The starting design was an 88-residue helical minibinder that rested its second helix across the strands and neighbouring loops of its target, a DUF3168 domain-containing protein from Cytophagales.

Target sequence: MSVEEIIYTVLIENLELKDIFNGNILPLTSKKNILPCMLYQVYQVETNATKTSKSLKDDYILKLHIFSEDYKLMIDSVNIIKELLDFKELTDSEDNIIIDLIRFQSYTDEYEELPELYNRTLQFQFHQIRN

Starting binder: QLLSLQDQVNLAMQDPKVLSIVFAFHQGIKEAGDDAKAAADVLQFAIDSSKGLSEELREIVQRYLNERAELQFKLIAERQAARAAKNN

Predicted structure:
Amino acid sequence: MSVEEIIYTVLIENLELKDIFNGNILPLTSKKNILPCMLYQVYQVETNATKTSKSLKDDYILKLHIFSEDYKLMIDSVNIIKELLDFKELTDSEDNIIIDLIRFQSYTDEYEELPELYNRTLQFQFHQIRN
Amino acid sequence: QLLSLQDQVNLAMQDPKVLSIVFAFHQGIKEAGDDAKAAADVLQFAIDSSKGLSEELREIVQRYLNERAELQFKLIAERQAARAAKNN
Repeated sequence: MSVEEIIYTVLIENLELKDIFNGNILPLTSKKNILPCMLYQVYQVETNATKTSKSLKDDYILKLHIFSEDYKLMIDSVNIIKELLDFKELTDSEDNIIIDLIRFQSYTDEYEELPELYNRTLQFQFHQIRN
Repeated sequence: QLLSLQDQVNLAMQDPKVLSIVFAFHQGIKEAGDDAKAAADVLQFAIDSSKGLSEELREIVQRYLNERAELQFKLIAERQAARAAKNN
């Protein structure tokens, strides 16, 4: 499983988040424009590895973009996301640890007046363990 | 070096403010439906919101918003013409 697939699976299998977003947990590239939603984005920023396998951990950023017309819904979802991800190790379907040292870093807020729309972007850092 | 406008916008959306502007634009266009005045108001608001971006991001975003709005106004006109023909 890719890191994106693992992250998606963890988010969508949480029943509270699934209910809040009506299953609309989507990749950033999704053309589906529906509210409320959570858009996820994963990218690599640097590697901790040289050319050897002994130091192979890739550094990644996870951004979760929450869009909602309801401010409280956004705040409630943030708390659930932090409890679900912060200081966690995430596994694939075979219980292999693939995502290590996931930690909440920061968030940013945006508000758009037309349409009246709340947005919070959560940023996490994590390491991918290579086989 | 020869990135399409869509590719440039996709990169620009890594900035949370850009993402917010573009998402809100598309949501507002969806909500406006066939109301051309509402769609024009959505475009104008998105353009105004983009003025706080860096010069490079602002140009990319504004080009995108204008091109997408032109397509939307064309679609609104086509749907209105189709409804007028059906009501005959």

Binder L19 and F23 lay on a largely hydrophobic patch around target L28, L39 and F67, while binder K17 and S20 faced the target's acidic E110 and E112. Helix 3 leaned on the loop carrying target L114.

All structures and binding effects here are computed predictions, not experimental findings. Each variant was made from, and compared with, the best design so far, called the reference.

## Variant 1: K17->D

The K17->D variant's predicted affinity sank far below the reference's. In helix 2, K17 had formed salt bridges with target E110 and E112. The variant had no reliable pose, but aspartate would presumably turn that attraction into repulsion.

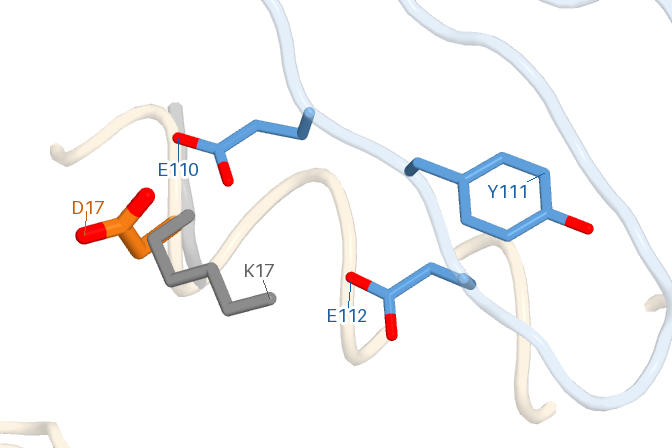
K17->D overlaid on the earlier pose, with the old side chain gray, the new one orange, and target E110, Y111 and E112 blue. Dashes in these pictures mark polar contacts in a single prediction; a bond that most other predictions lack is treated as absent in the text.

## Variant 2: P16->L and A24->G

Against the reference, the variant with P16->L and A24->G lost heavily on predicted affinity. In helix 2, P16 had only grazed the strands around target T108 and T121, while A24 rested against target E112. No dependable pose emerged. Leucine may crowd the strands, or glycine may loosen the helix.

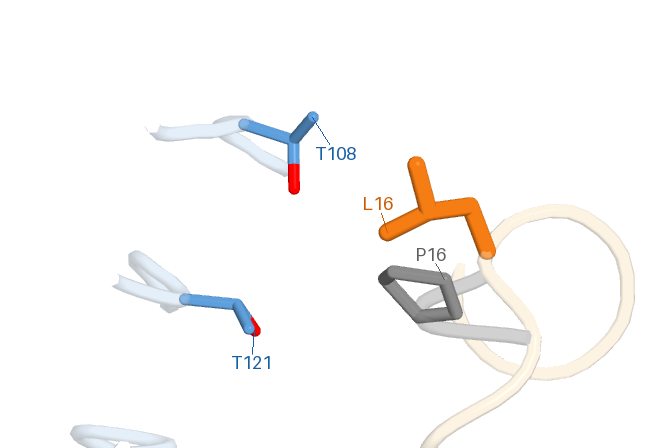
P16->L beside target T108 and T121.

## Variant 3: F23->Q and F45->V

With F23->Q and F45->V, the binder was predicted to underperform the reference badly. F23 had nestled among target L35, C37, L39, F67 and L117, and F45 in helix 3 had covered target E112 to L114. Removing both rings probably cost hydrophobic packing, though neither substitution can be blamed alone.

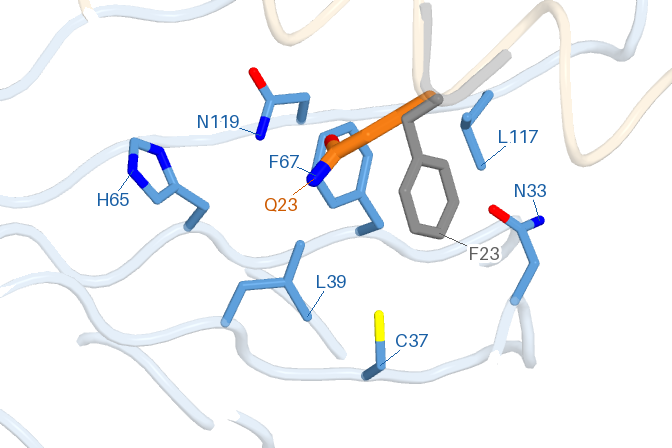
F23->Q overlaid on the earlier pose, near target C37, L39, F67 and L117.

## Variant 4: Q27->S

The binder bearing Q27->S was expected to engage the target far less tightly than the reference. From helix 2, Q27 had hydrogen-bonded to target N33 and touched target L35 and P115. Serine is also polar, but probably too short to reach those loops.

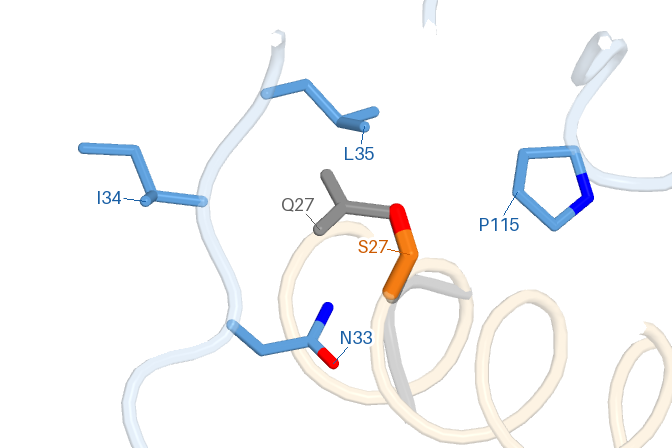
Q27->S overlaid on the earlier pose, near target N33, L35 and P115.

## Variant 5: N10->D and M13->I

Carrying N10->D and M13->I, the modelled complex appeared more stable than the reference. Neither helix 1 position had made a steady contact before. Now I13 met target L28, D10 still had no steady partner, and binder Q14 lost its backbone hydrogen bond to target K63. The new hydrophobic contact may explain the gain, but the substitutions were not separated. Both were carried forward.

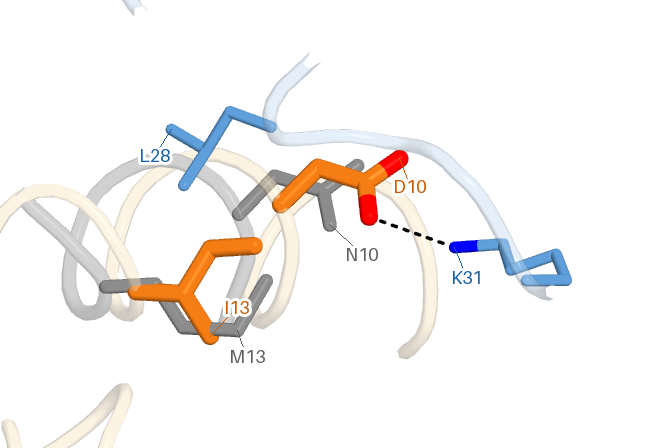
M13->I and N10->D with target L28 and K31.

## Variant 6: I13->V and F23->I

For I13->V with F23->I, the model expected binding to fall steeply, and it could not place the binder reliably. Valine may fall short of target L28, which I13 had reached, and isoleucine may fill the hydrophobic patch less fully than the ring of F23.

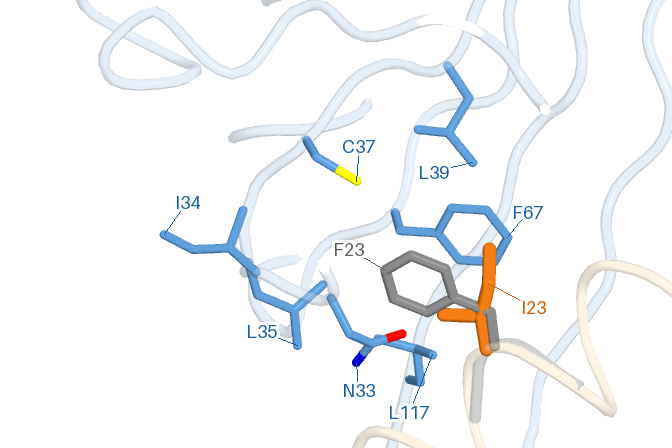
F23->I overlaid on the earlier pose, near target L35, L39 and F67.

## Variant 7: L19->I and S49->D

With L19->I and S49->D, predicted affinity dropped far below the reference's. L19 had sat against target L28, L39, H65 and F67, while S49 in helix 3 just brushed target E112. Isoleucine's branching near the backbone may fit poorly, or aspartate may repel the glutamate.

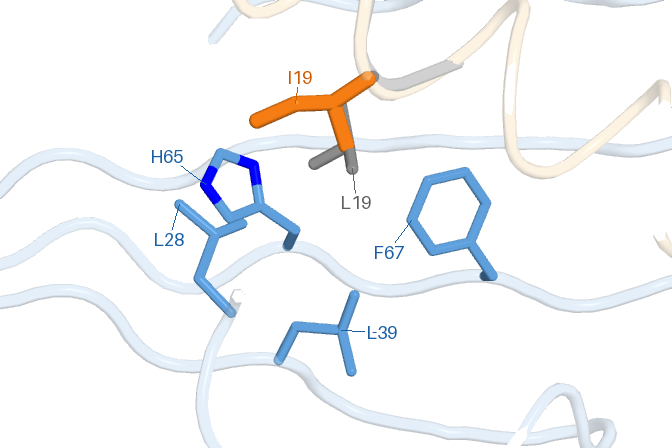
L19->I overlaid on the earlier pose, near target L28, L39, H65 and F67.

## Variant 8: S20->D

Against the reference, the S20->D variant lost by a wide margin on computed affinity. S20 had been tucked against target E110 and E112, hydrogen-bonding to the latter. Aspartate adds bulk and negative charge and lacks the hydroxyl donor, any of which could hurt there.

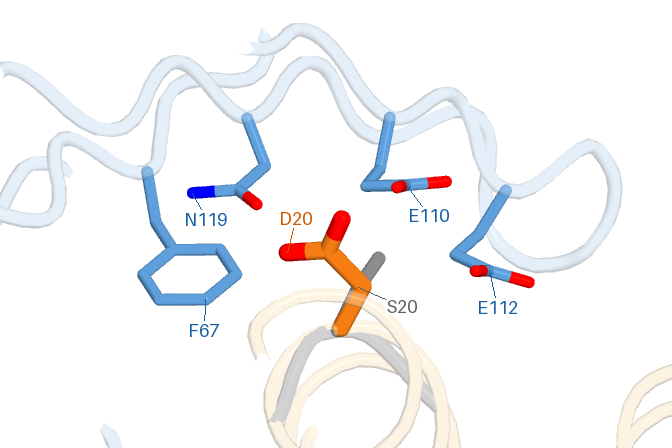
S20->D overlaid on the earlier pose, near target E110 and E112.

## Variant 9: F23->M

With F23->M, the binder was predicted to perform far worse than the reference. Here the central phenylalanine changed alone. Methionine is hydrophobic too, but its flexible chain probably cannot replace a broad, rigid ring against target L39, F67 and L117.

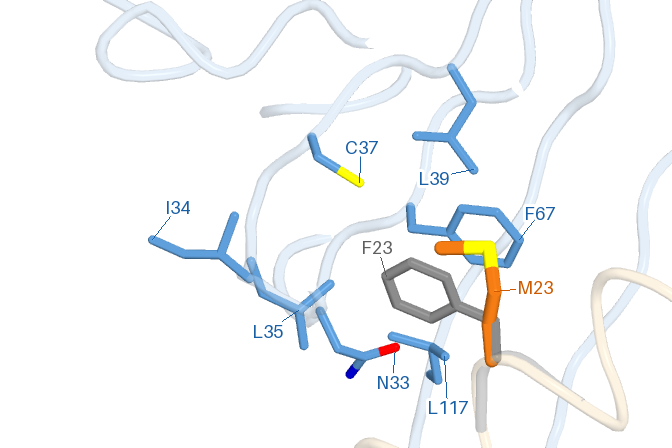
F23->M overlaid on the earlier pose, near target L39, F67 and L117.

## Variant 10: S20->N

The binder bearing S20->N was expected to hold the target much less tightly than the reference. Asparagine is neutral, so charge alone cannot explain both losses at this position. The space beside target E110 and E112 may suit only something as small as serine, with its well-placed hydroxyl.

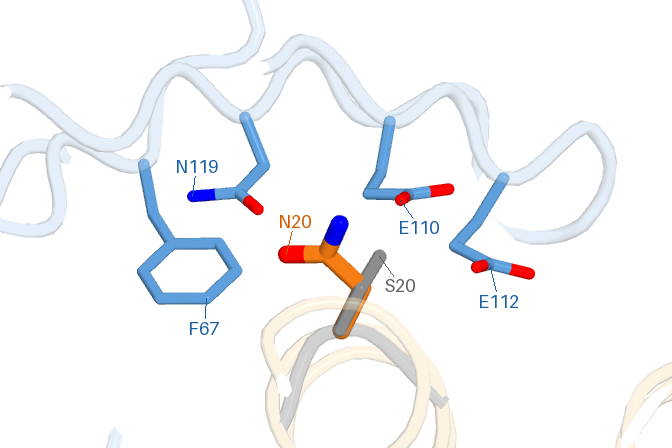
S20->N overlaid on the earlier pose, near target E110, E112 and N119.

## Variant 11: F23->L

Carrying F23->L, the modelled complex appeared far less stable than the reference. Like methionine, leucine offered a greasy side chain to the patch around target L39 and F67, yet gave no trustworthy pose. The ring's size and flat shape seem to matter.

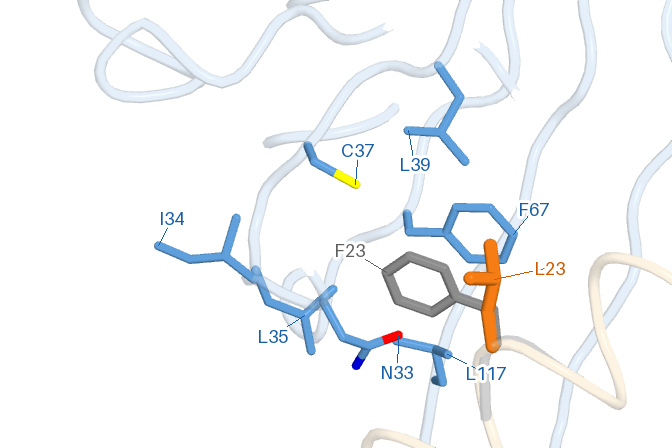
F23->L overlaid on the earlier pose, near target C37, L39 and F67.

## Variant 12: L19->D

For L19->D, the model expected binding to fall sharply. Aspartate would give up leucine's packing against target L28, L39, H65 and F67 and bury a charge on a mostly nonpolar surface, probably at a high cost in lost hydration.

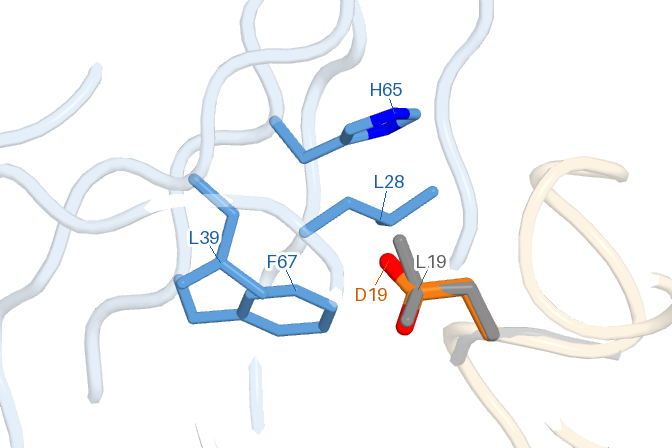
L19->D overlaid on the earlier pose, near target L28, L39, H65 and F67.

## Variant 13: F45->E

The F45->E variant's predicted affinity fell far below the reference's. F45 had lain against target E113 and L114. Glutamate removes the ring and brings negative charge to an already acidic loop, a likely source of repulsion.

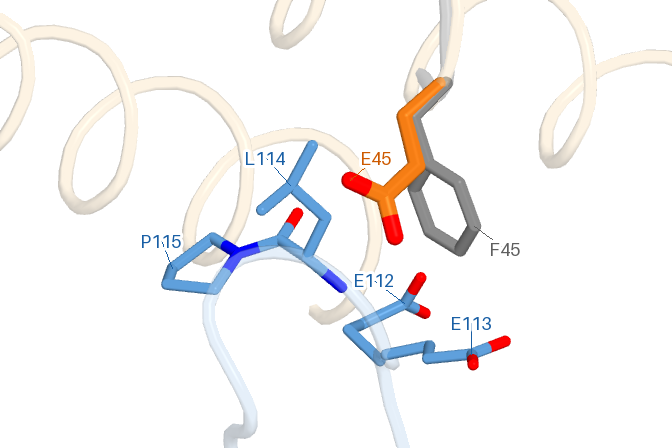
F45->E overlaid on the earlier pose, near target E112, E113 and L114.

## Variant 14: Q14->R and H26->R

Against the reference, the variant with Q14->R and H26->R won on predicted affinity. R14, like the glutamine before it, only skimmed target L28, Q41 and K63. In helix 2, R26 settled against target N33, which histidine had hardly reached, though it also approached the like-charged target K31.

Elsewhere, binder D10 gained contact with target T29, while binder F23 lost its packing against target N33 and binder Q27 its hydrogen bond to that residue. These mixed changes do not clearly explain the gain. Both substitutions were kept.

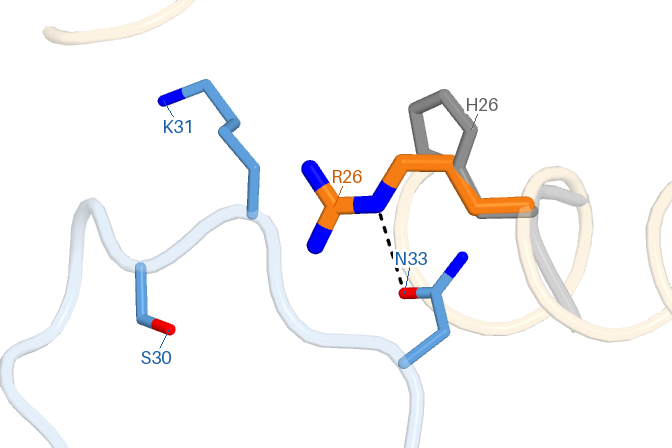
H26->R beside target S30, K31 and N33.

## Variant 15: I21->S and E31->F

With I21->S and E31->F, both in helix 2, the binder was predicted to underperform the reference. I21 had lightly touched target E112, and serine made no steady contact. E31 had sat near the like-charged target E69, whereas F31 met target L28 and T29 in a different binding pose. That rearrangement may have outweighed any relief from repulsion.

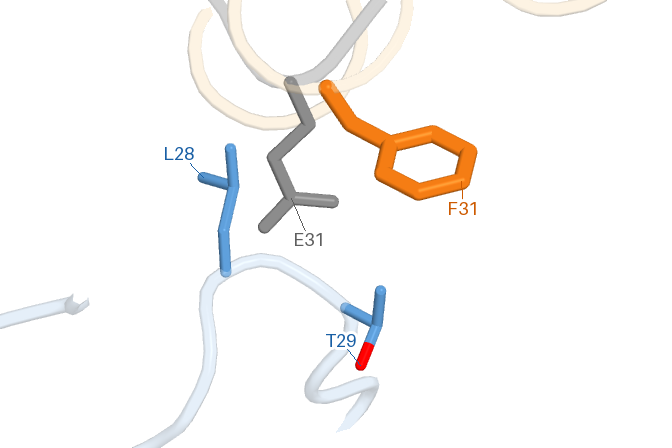
E31->F near target L28 and T29, with the old binder overlaid on the new pose.

## Variant 16: F45->Y

The binder bearing F45->Y was expected to engage the target more tightly than the reference. Tyrosine kept the ring's contacts with target E113 and L114, added packing against target E112, and hydrogen-bonded to both E112 and the backbone of E113. A ring with a hydroxyl donor seems well suited to this acidic loop. Binder R26 slipped away from target N33, and Y45 was carried forward.

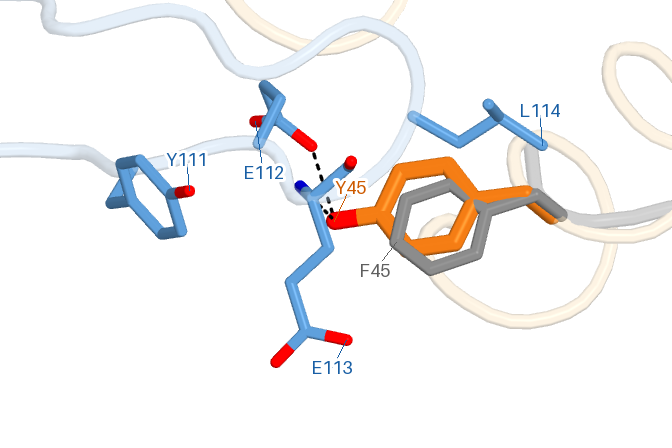
F45->Y beside target E112, E113 and L114.

## Variant 17: D10->N

Carrying D10->N, a return to the starting residue, the modelled complex appeared far less stable than the reference. By now, D10 rested on target T29 and formed a salt bridge with target K31. Asparagine has a similar shape but no charge, which suggests that the bridge mattered in this design.

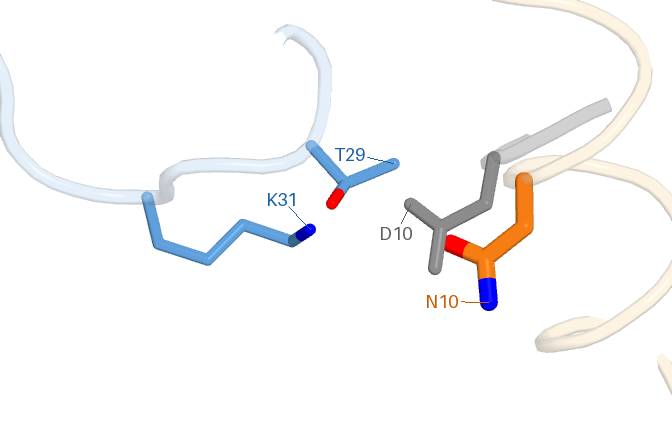
D10->N overlaid on the earlier pose, near target T29 and K31.

## Variant 18: D10->L and A24->I

For D10->L with A24->I, the model expected a large fall in binding. Leucine, like asparagine, cannot form the salt bridge to target K31, and isoleucine may be too bulky where A24 met target E112. Either could account for the loss.

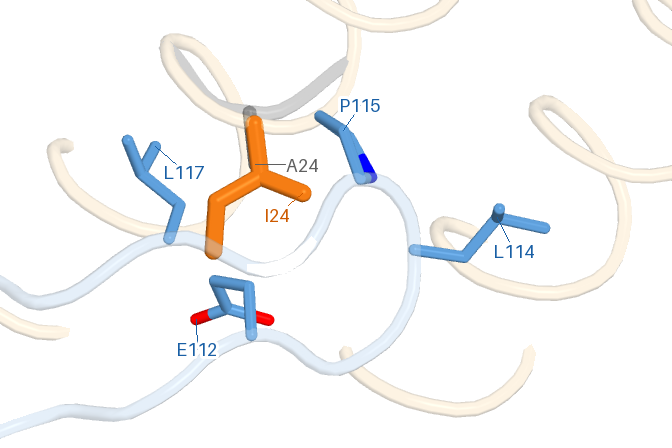
A24->I overlaid on the earlier pose, near target E112, L114 and L117.

## Variant 19: P16->D

The P16->D variant's predicted affinity rose above the reference's. Proline had made only glancing contact with target K63, E110, N119 and T121, whereas aspartate formed a salt bridge with K63. Pairing with that lysine, which the leucine tried earlier could not do, probably explains the gain. D16 was kept.

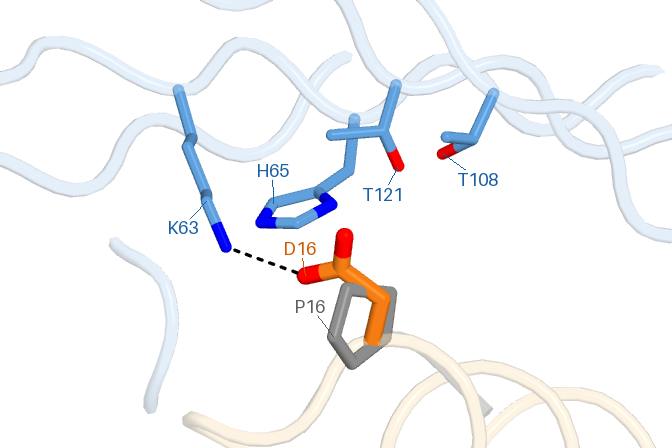
P16->D beside target K63, H65, T108 and T121.

## The final design

Variant 19 was the best design overall, with predicted binding far better than the starting design's. It carried N10->D, M13->I, Q14->R, P16->D, H26->R and F45->Y.

Final binder: QLLSLQDQVDLAIRDDKVLSIVFAFRQGIKEAGDDAKAAADVLQYAIDSSKGLSEELREIVQRYLNERAELQFKLIAERQAARAAKNN

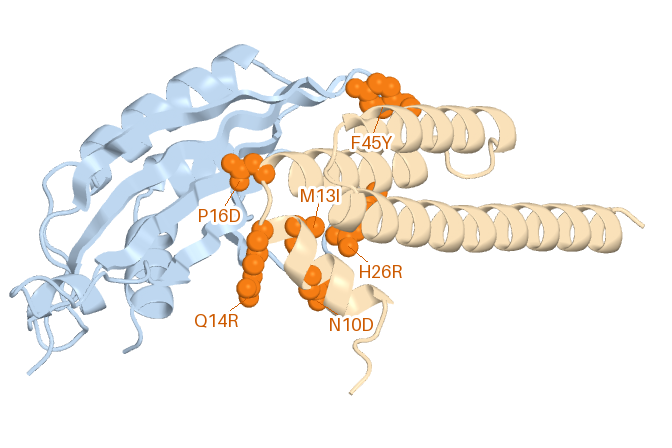
The final complex, with the target pale blue, the binder pale orange and side chains that differ from the start as orange spheres.

## What this target wants

The predictions favor a hydrophobic centre on helix 2, with binder L19 and F23 on the patch around target L39 and F67. Position 23 appears to need its ring, since even leucine and methionine fared poorly. Nearby, they favor a small serine at 20 and the reach of glutamine at 27. Binder I13, A24 and R26 also contact the target, though their contributions were never isolated.

Around that centre, the predictions favor complementary charges: binder K17 against target E110 and E112, binder D10 against target K31, and binder D16 against target K63. At binder position 45 they prefer tyrosine, which both covers the acidic loop and hydrogen-bonds to it.

They argue against acidic side chains at binder positions 17, 19, 20 and 45, and against enlarging position 20, shortening position 27 or removing the negative charge at position 10.